The target is a bacterial JAB domain-containing protein.

Target sequence: MKDLFDYYEGEQERCGLIIDGAIFETPNVHPDPKEGFEIDAADVVRYIDQIEGIWHTHPGASSVLSGADKAYMEMWPDVSHFIVGLEGITEYKVENGVVLDANHIPR

Starting binder: QEELLRRKEALAEAREFFRDLIKEMKRELRDIKEEAREKGDDPETYQEALDRFYEEYAELFTNVFAYLLRANEEAEEAEEEQ

All structures and outcomes here are computed rather than measured, with each effect judged by comparing predicted interfaces.

## Trial 1: F61Y

F61Y, on the binder's second helix, ranks better than the starting design. Phe61 lies against the target's Ala41, Val44, Val45 and Ile48. Tyr61 keeps Ala41 and Val44 and reaches Trp76, while neighbouring binder residues rearrange their contacts. The added hydroxyl makes no identified hydrogen bond, so the benefit may come from how the ring settles on this hydrophobic surface. This design becomes the parent, the running best on which the next trial builds.

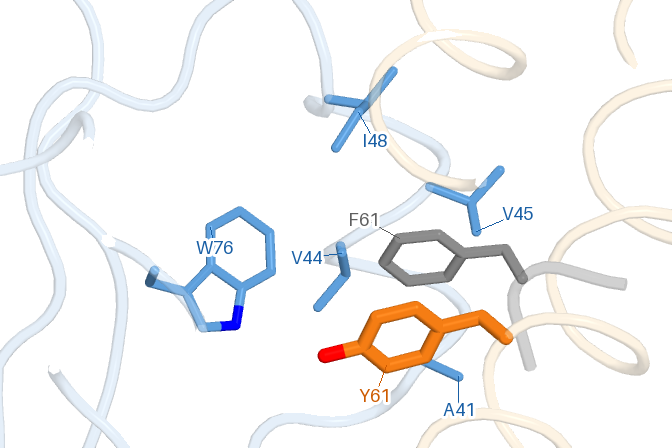
F61Y near the target's Ala41, Val44, Val45, Ile48 and Trp76, with the old side chain gray, the new one orange and target residues blue. Here and below, any dashes link polar atoms that lie close in one sampled model; the description keeps to bonds found in a majority of the models.

## Trial 2: I22A

Predicted affinity falls sharply with I22A. On the first helix, Ile22 packs against the target's Ile48 and Trp76, whereas alanine only grazes Ile48. A lone methyl group probably leaves a gap between these large hydrophobic side chains. Ile22 stays.

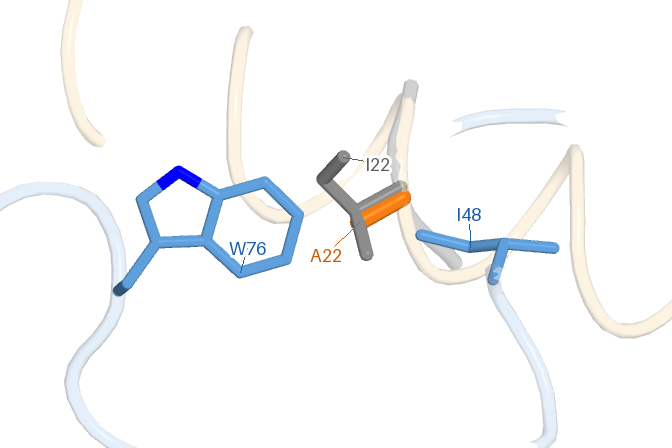
I22A beside the target's Ile48 and Trp76.

## Trial 3: E56Y

E56Y is predicted to be neutral. Neither glutamate nor tyrosine at this second-helix position makes lasting contact with the target, which likely explains why such different chemistry matters so little. The parent is unchanged.

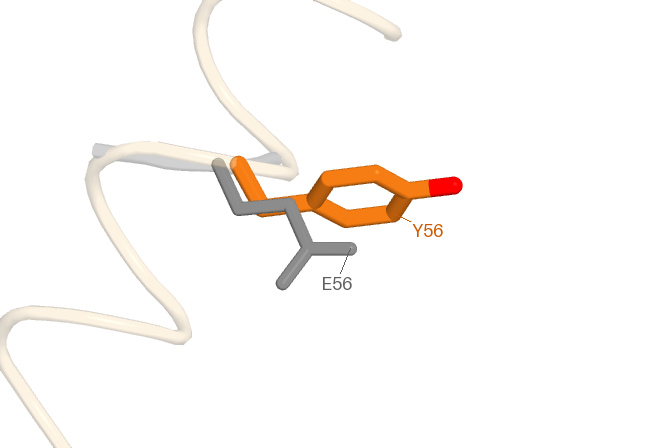
E56Y, with no target residue close enough to draw.

## Trial 4: A58T/F65Y

Predicted affinity rises with A58T/F65Y, both on the second helix. Ala58 only brushes the target's Ala41, Ala42 and Val45, while the larger threonine packs against both alanines, plausibly filling spare room. Phe65 touches the target's Glu38, Tyr72 and Met75, but Tyr65 keeps only Glu38. The credit cannot be divided between the mutations, and both enter the parent.

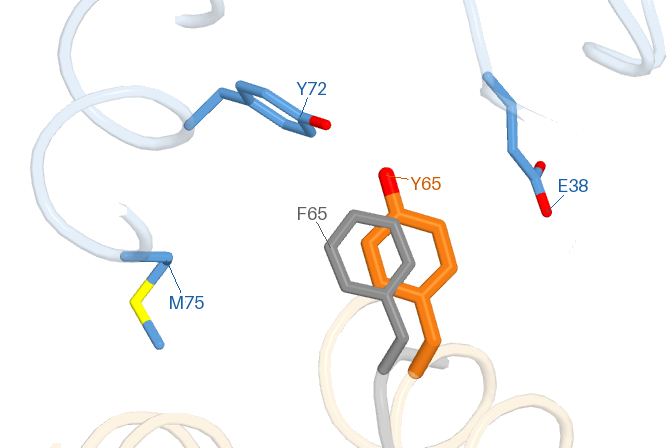
F65Y near the target's Glu38, Tyr72 and Met75.

## Trial 5: K26Q

K26Q ranks about level with the parent. Lys26, on the first helix, rests on the target's Ile48, and glutamine keeps that contact while adding a hydrogen bond to its backbone. A new hydrogen bond need not bring a net gain, perhaps because both partners must give up water to form it. Lys26 is retained.

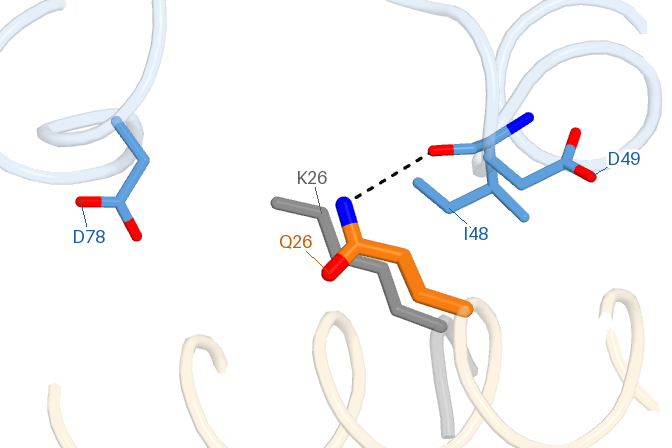
K26Q near the target's Ile48, Asp49 and Asp78.

## Trial 6: F18M

F18M is predicted to be deleterious. The Phe18 ring, on the first helix, spans the target's Met75 and Trp76, but methionine holds only Met75. The binder's Arg15 also loses its salt bridge to the target's Glu74. A flexible chain seems a poor substitute for a broad aromatic face here, and the mutation is dropped.

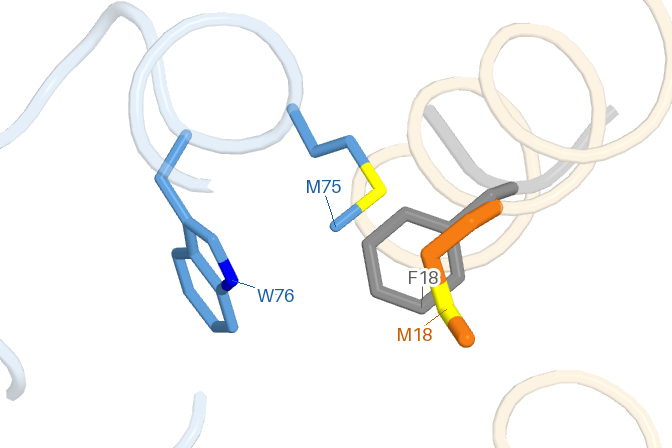
F18M beside the target's Met75 and Trp76.

## Trial 7: Y54W/Y57R

The second-helix pair Y54W/Y57R ranks far worse. Tyr54 lies against the target's Arg46, whereas tryptophan moves onto Val45 and Ile48. Arg57 loses the hold Tyr57 had on Val45, and the binder's Phe53 leaves that valine too. Disrupted aromatic packing around Val45 is a plausible cause, though either mutation could be responsible. Neither is kept.

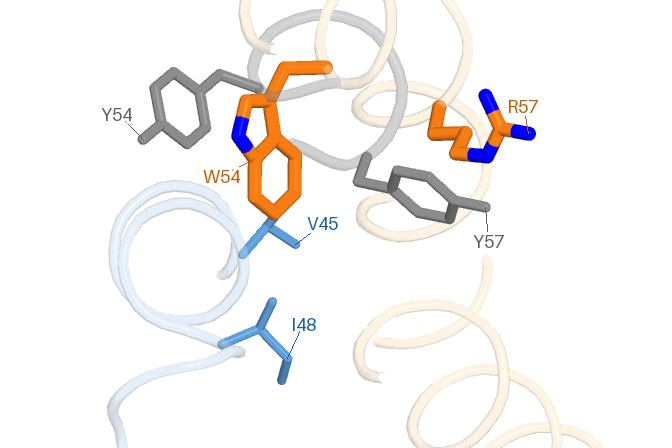
Y54W/Y57R near the target's Val45 and Ile48, with the old binder laid onto the new pose.

## Trial 8: M25N/F53L

With M25N/F53L, one on each helix, predicted affinity drops steeply. Asn25 still meets the target's Ile48, but offers a polar amide where methionine offered a hydrophobic chain. Leu53 hardly reaches the target's Val45, which Phe53 covered. Both mutations plausibly weaken the hydrophobic packing, and the parent stands.

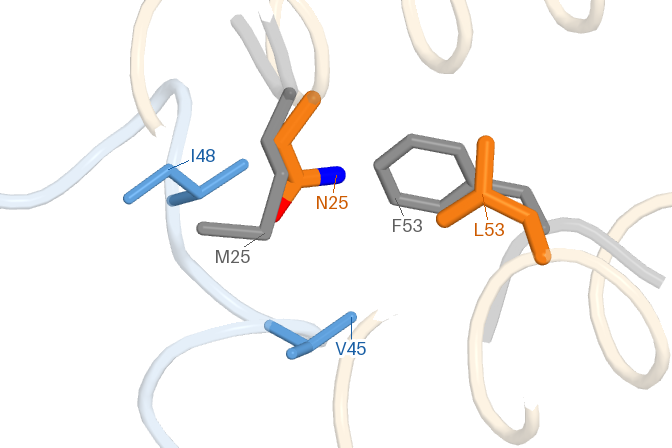
M25N/F53L beside the target's Val45 and Ile48.

## Trial 9: R19L/Y65D

R19L/Y65D is predicted to be strongly deleterious. On the first helix, Arg19 touches the target's Met75 and Pro77, while leucine meets Ile48 instead. Asp65 trades the tyrosine's contact with Glu38 for one with Met75. The whole binder shifts, breaking its Arg15 salt bridge and pulling Phe18 off the target's Met75 and Trp76. Repulsion between Asp65 and the target's Glu38 may contribute, but this trial cannot separate the mutations. Both are discarded.

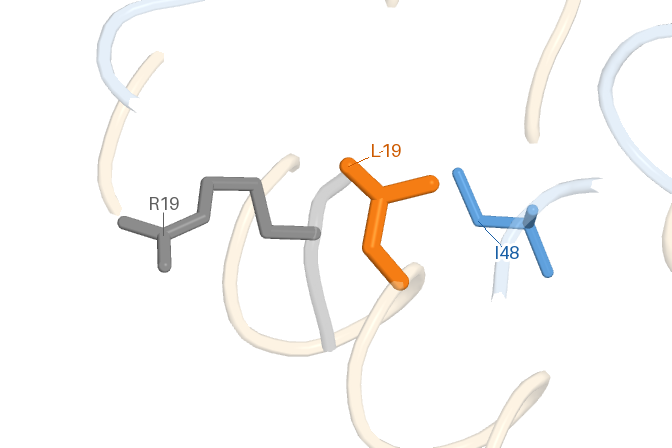
R19L near the target's Ile48, with the old binder laid onto the new pose.

## Trial 10: Y54M/T58I

Y54M/T58I leaves predicted affinity essentially unchanged. Met54 keeps the tyrosine's contact with the target's Arg46 and adds Ala42 and Val45. Ile58 keeps the threonine's contact with Ala42 but exchanges Ala41 for Val45. This patch appears to accept other nonpolar arrangements, unless opposing effects cancel. The parent remains as it is.

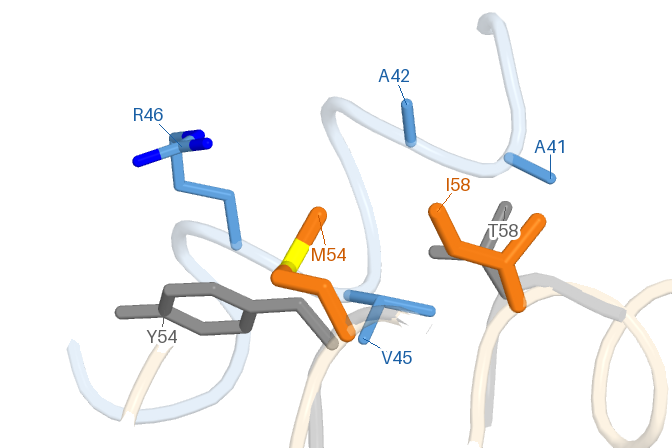
Y54M/T58I beside the target's Ala41, Ala42, Val45 and Arg46.

## Trial 11: F53Y/T58D

F53Y/T58D ranks much worse than the parent. Tyr53 only skims the target's Val45, where Phe53 packed, and Asp58 retains just a trace of the threonine's contact with the target's Ala41 and none with Ala42. Both mutations add polarity opposite a nonpolar surface, and a carboxylate there is probably especially costly. Neither is carried forward.

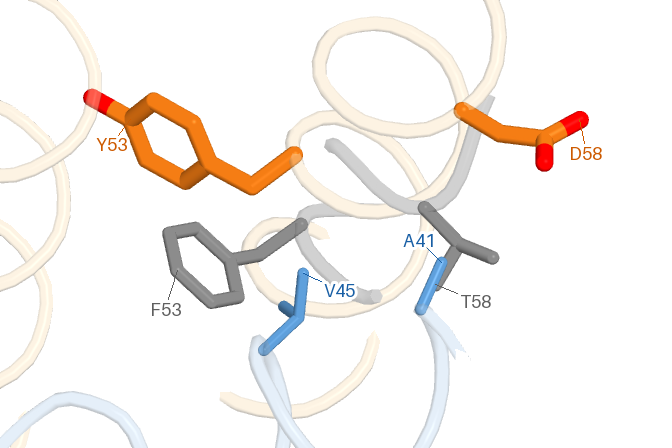
F53Y/T58D near the target's Ala41 and Val45, with the old binder laid onto the new pose.

## Trial 12: M25F

A large fall in predicted affinity follows M25F. Methionine and phenylalanine both pack on the target's Ile48, so the contacts do not explain the loss. The rigid ring may fit poorly in a space that suits a flexible chain. Met25 stays.

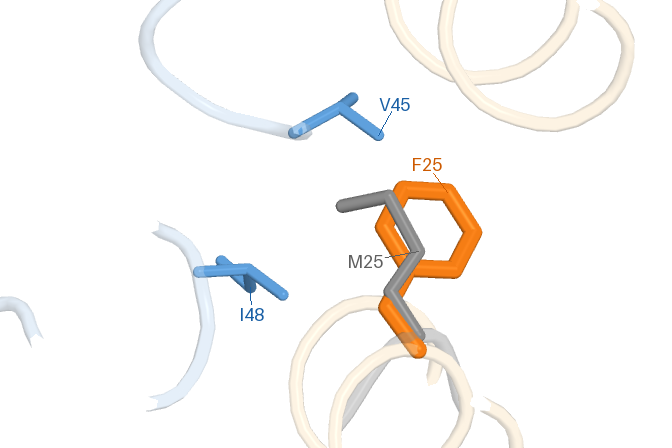
M25F near the target's Val45 and Ile48.

## Trial 13: Y54L/Y61F

Y54L/Y61F is predicted to be highly deleterious. Leu54 makes only glancing contact with the target's Arg46, on which Tyr54 rested. Phe61 keeps the tyrosine's contacts with Ala41, Val44 and Val45 and adds Trp76, but the binder's Phe53 and Tyr57 both leave Val45. The loss agrees with trial 1's preference for Tyr61, although Leu54 may share the blame. The parent keeps both tyrosines.

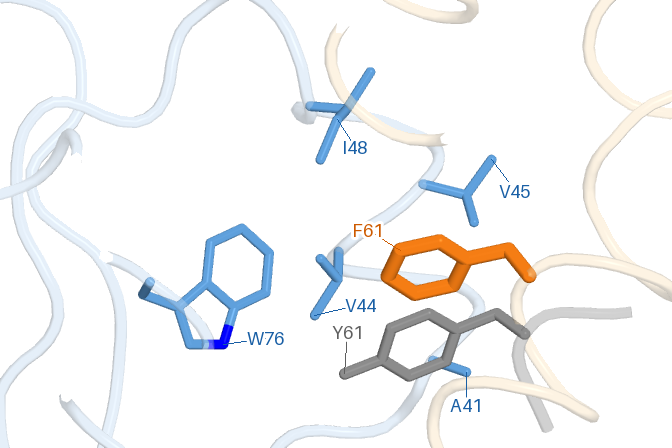
Y61F near the target's Ala41, Val44, Val45, Ile48 and Trp76.

## Trial 14: F18Y/L68V

F18Y/L68V ranks better. Tyr18 preserves the ring's packing on the target's Met75 and Trp76 and adds a hydrogen bond to Trp76. On the second helix, Val68 touches Met75 as leucine did. The binder's Arg15 also gains packing and a backbone hydrogen bond with the target's Ala71. These polar links could explain the gain, though neither mutation is tested alone. Both join the parent.

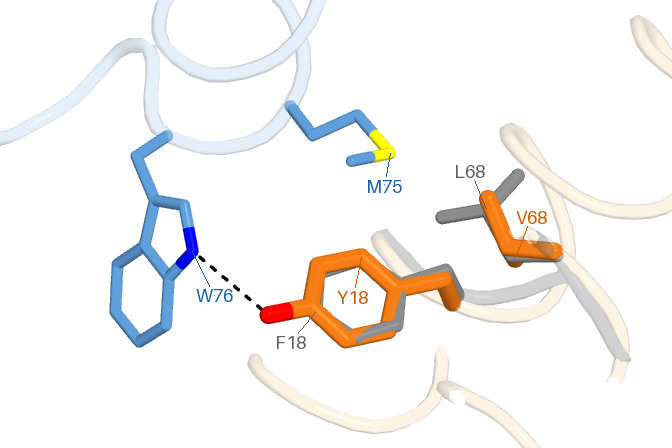
F18Y/L68V beside the target's Met75 and Trp76.

## Trial 15: K8A

K8A makes no appreciable difference to predicted affinity. Early in the first helix, neither lysine nor alanine engages the target consistently, so removing the charge presumably costs the interface little. Lys8 remains.

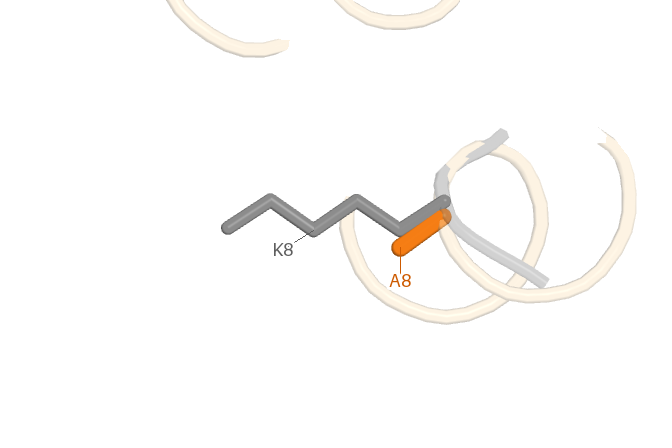
K8A, with no target residue near enough to show.

## Trial 16: Y18M

Predicted affinity falls with Y18M. Methionine keeps the target's Met75 but gives up both the packing and the hydrogen bond that Tyr18 made with Trp76. Together with trial 6, this suggests that position 18 needs a ring that reaches the tryptophan. Tyr18 is retained.

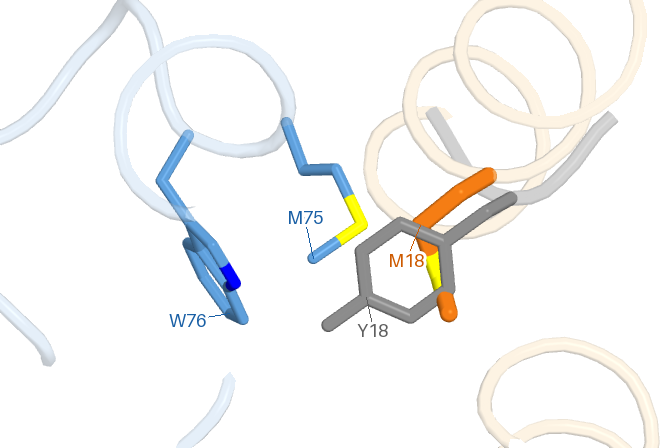
Y18M beside the target's Met75 and Trp76.

## Trial 17: R15I/K26Q

R15I/K26Q ranks far worse. Arg15, on the first helix, forms a salt bridge with the target's Glu74 and a hydrogen bond to the Ala71 backbone. Isoleucine packs on Glu74 and Met75 but can make neither polar link. Gln26 again bonds to the backbone of the target's Ile48. Since K26Q alone was neutral in an earlier parent, losing the arginine is the likely cause. The pair is dropped.

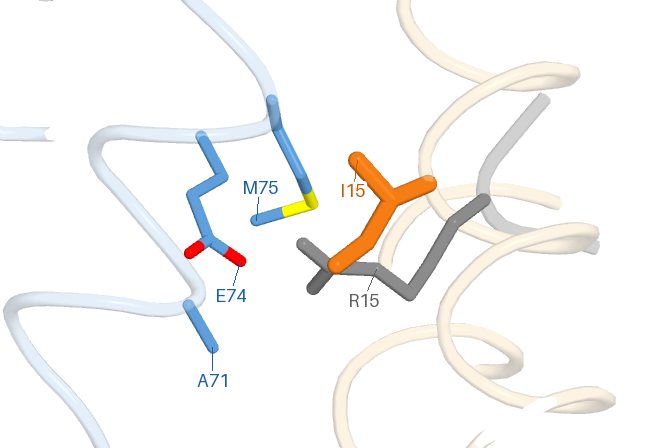
R15I near the target's Ala71, Glu74 and Met75.

## Trial 18: L29R

L29R is predicted to be neutral. At this first-helix position, leucine and arginine both pack on the target's Ile48 and Asp49. The arginine's hydrocarbon stem may stand in for leucine, while its charge forms no salt bridge with Asp49. Leu29 stays.

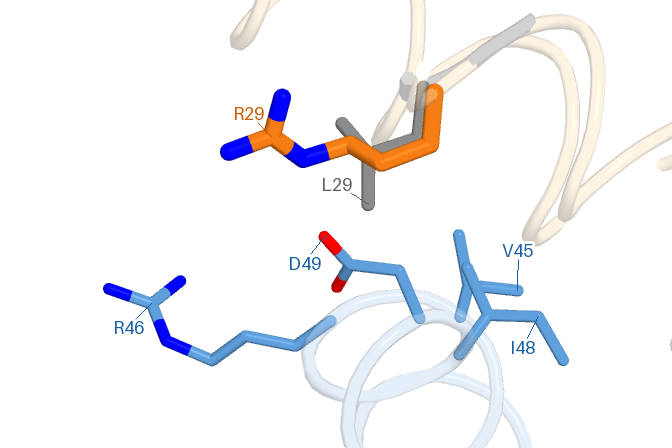
L29R near the target's Val45, Arg46, Ile48 and Asp49.

## The final design

The best design comes from trial 14 and carries F18Y/A58T/F61Y/F65Y/L68V. It ranks far better than the start, and its interface is predicted with confidence.

Final binder: QEELLRRKEALAEAREFYRDLIKEMKRELRDIKEEAREKGDDPETYQEALDRFYEEYTELYTNVYAYVLRANEEAEEAEEEQ

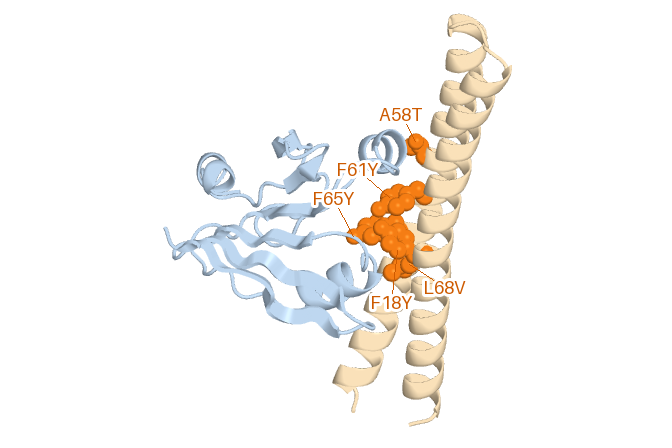
The final complex, with the target pale blue, the binder pale orange and side chains that differ from the start as orange spheres.

## What this target wants

The predictions favor close hydrophobic packing over the target's Ala41, Val44, Val45, Ile48, Met75 and Trp76. On the binder's first helix, this means an aromatic ring at 18, a substantial nonpolar side chain such as Ile22, and a flexible Met25. On the second, Tyr61 is preferred to phenylalanine, and the best design surrounds the target's Val45 with this ring, Phe53 and Tyr57. Threonine or isoleucine at 58 and tyrosine or methionine at 54 appear acceptable, though these were tested only in pairs, as were Tyr65 and Val68.

Polar links complete the modelled interface. The binder's Arg15 appears important for holding the target's Glu74 and Ala71, and Tyr18 bonds to Trp76. The binder's Lys33 pairs with Asp49, although its contribution is untested. Binder positions 8, 26, 29 and 56 tolerate the mutations tried without gaining from them.

The predictions argue against shrinking Ile22, removing the ring at 18 or putting one at 25. Less directly, they disfavor replacing Arg15, disturbing the rings around the target's Val45, and placing aspartate at binder positions 58 or 65.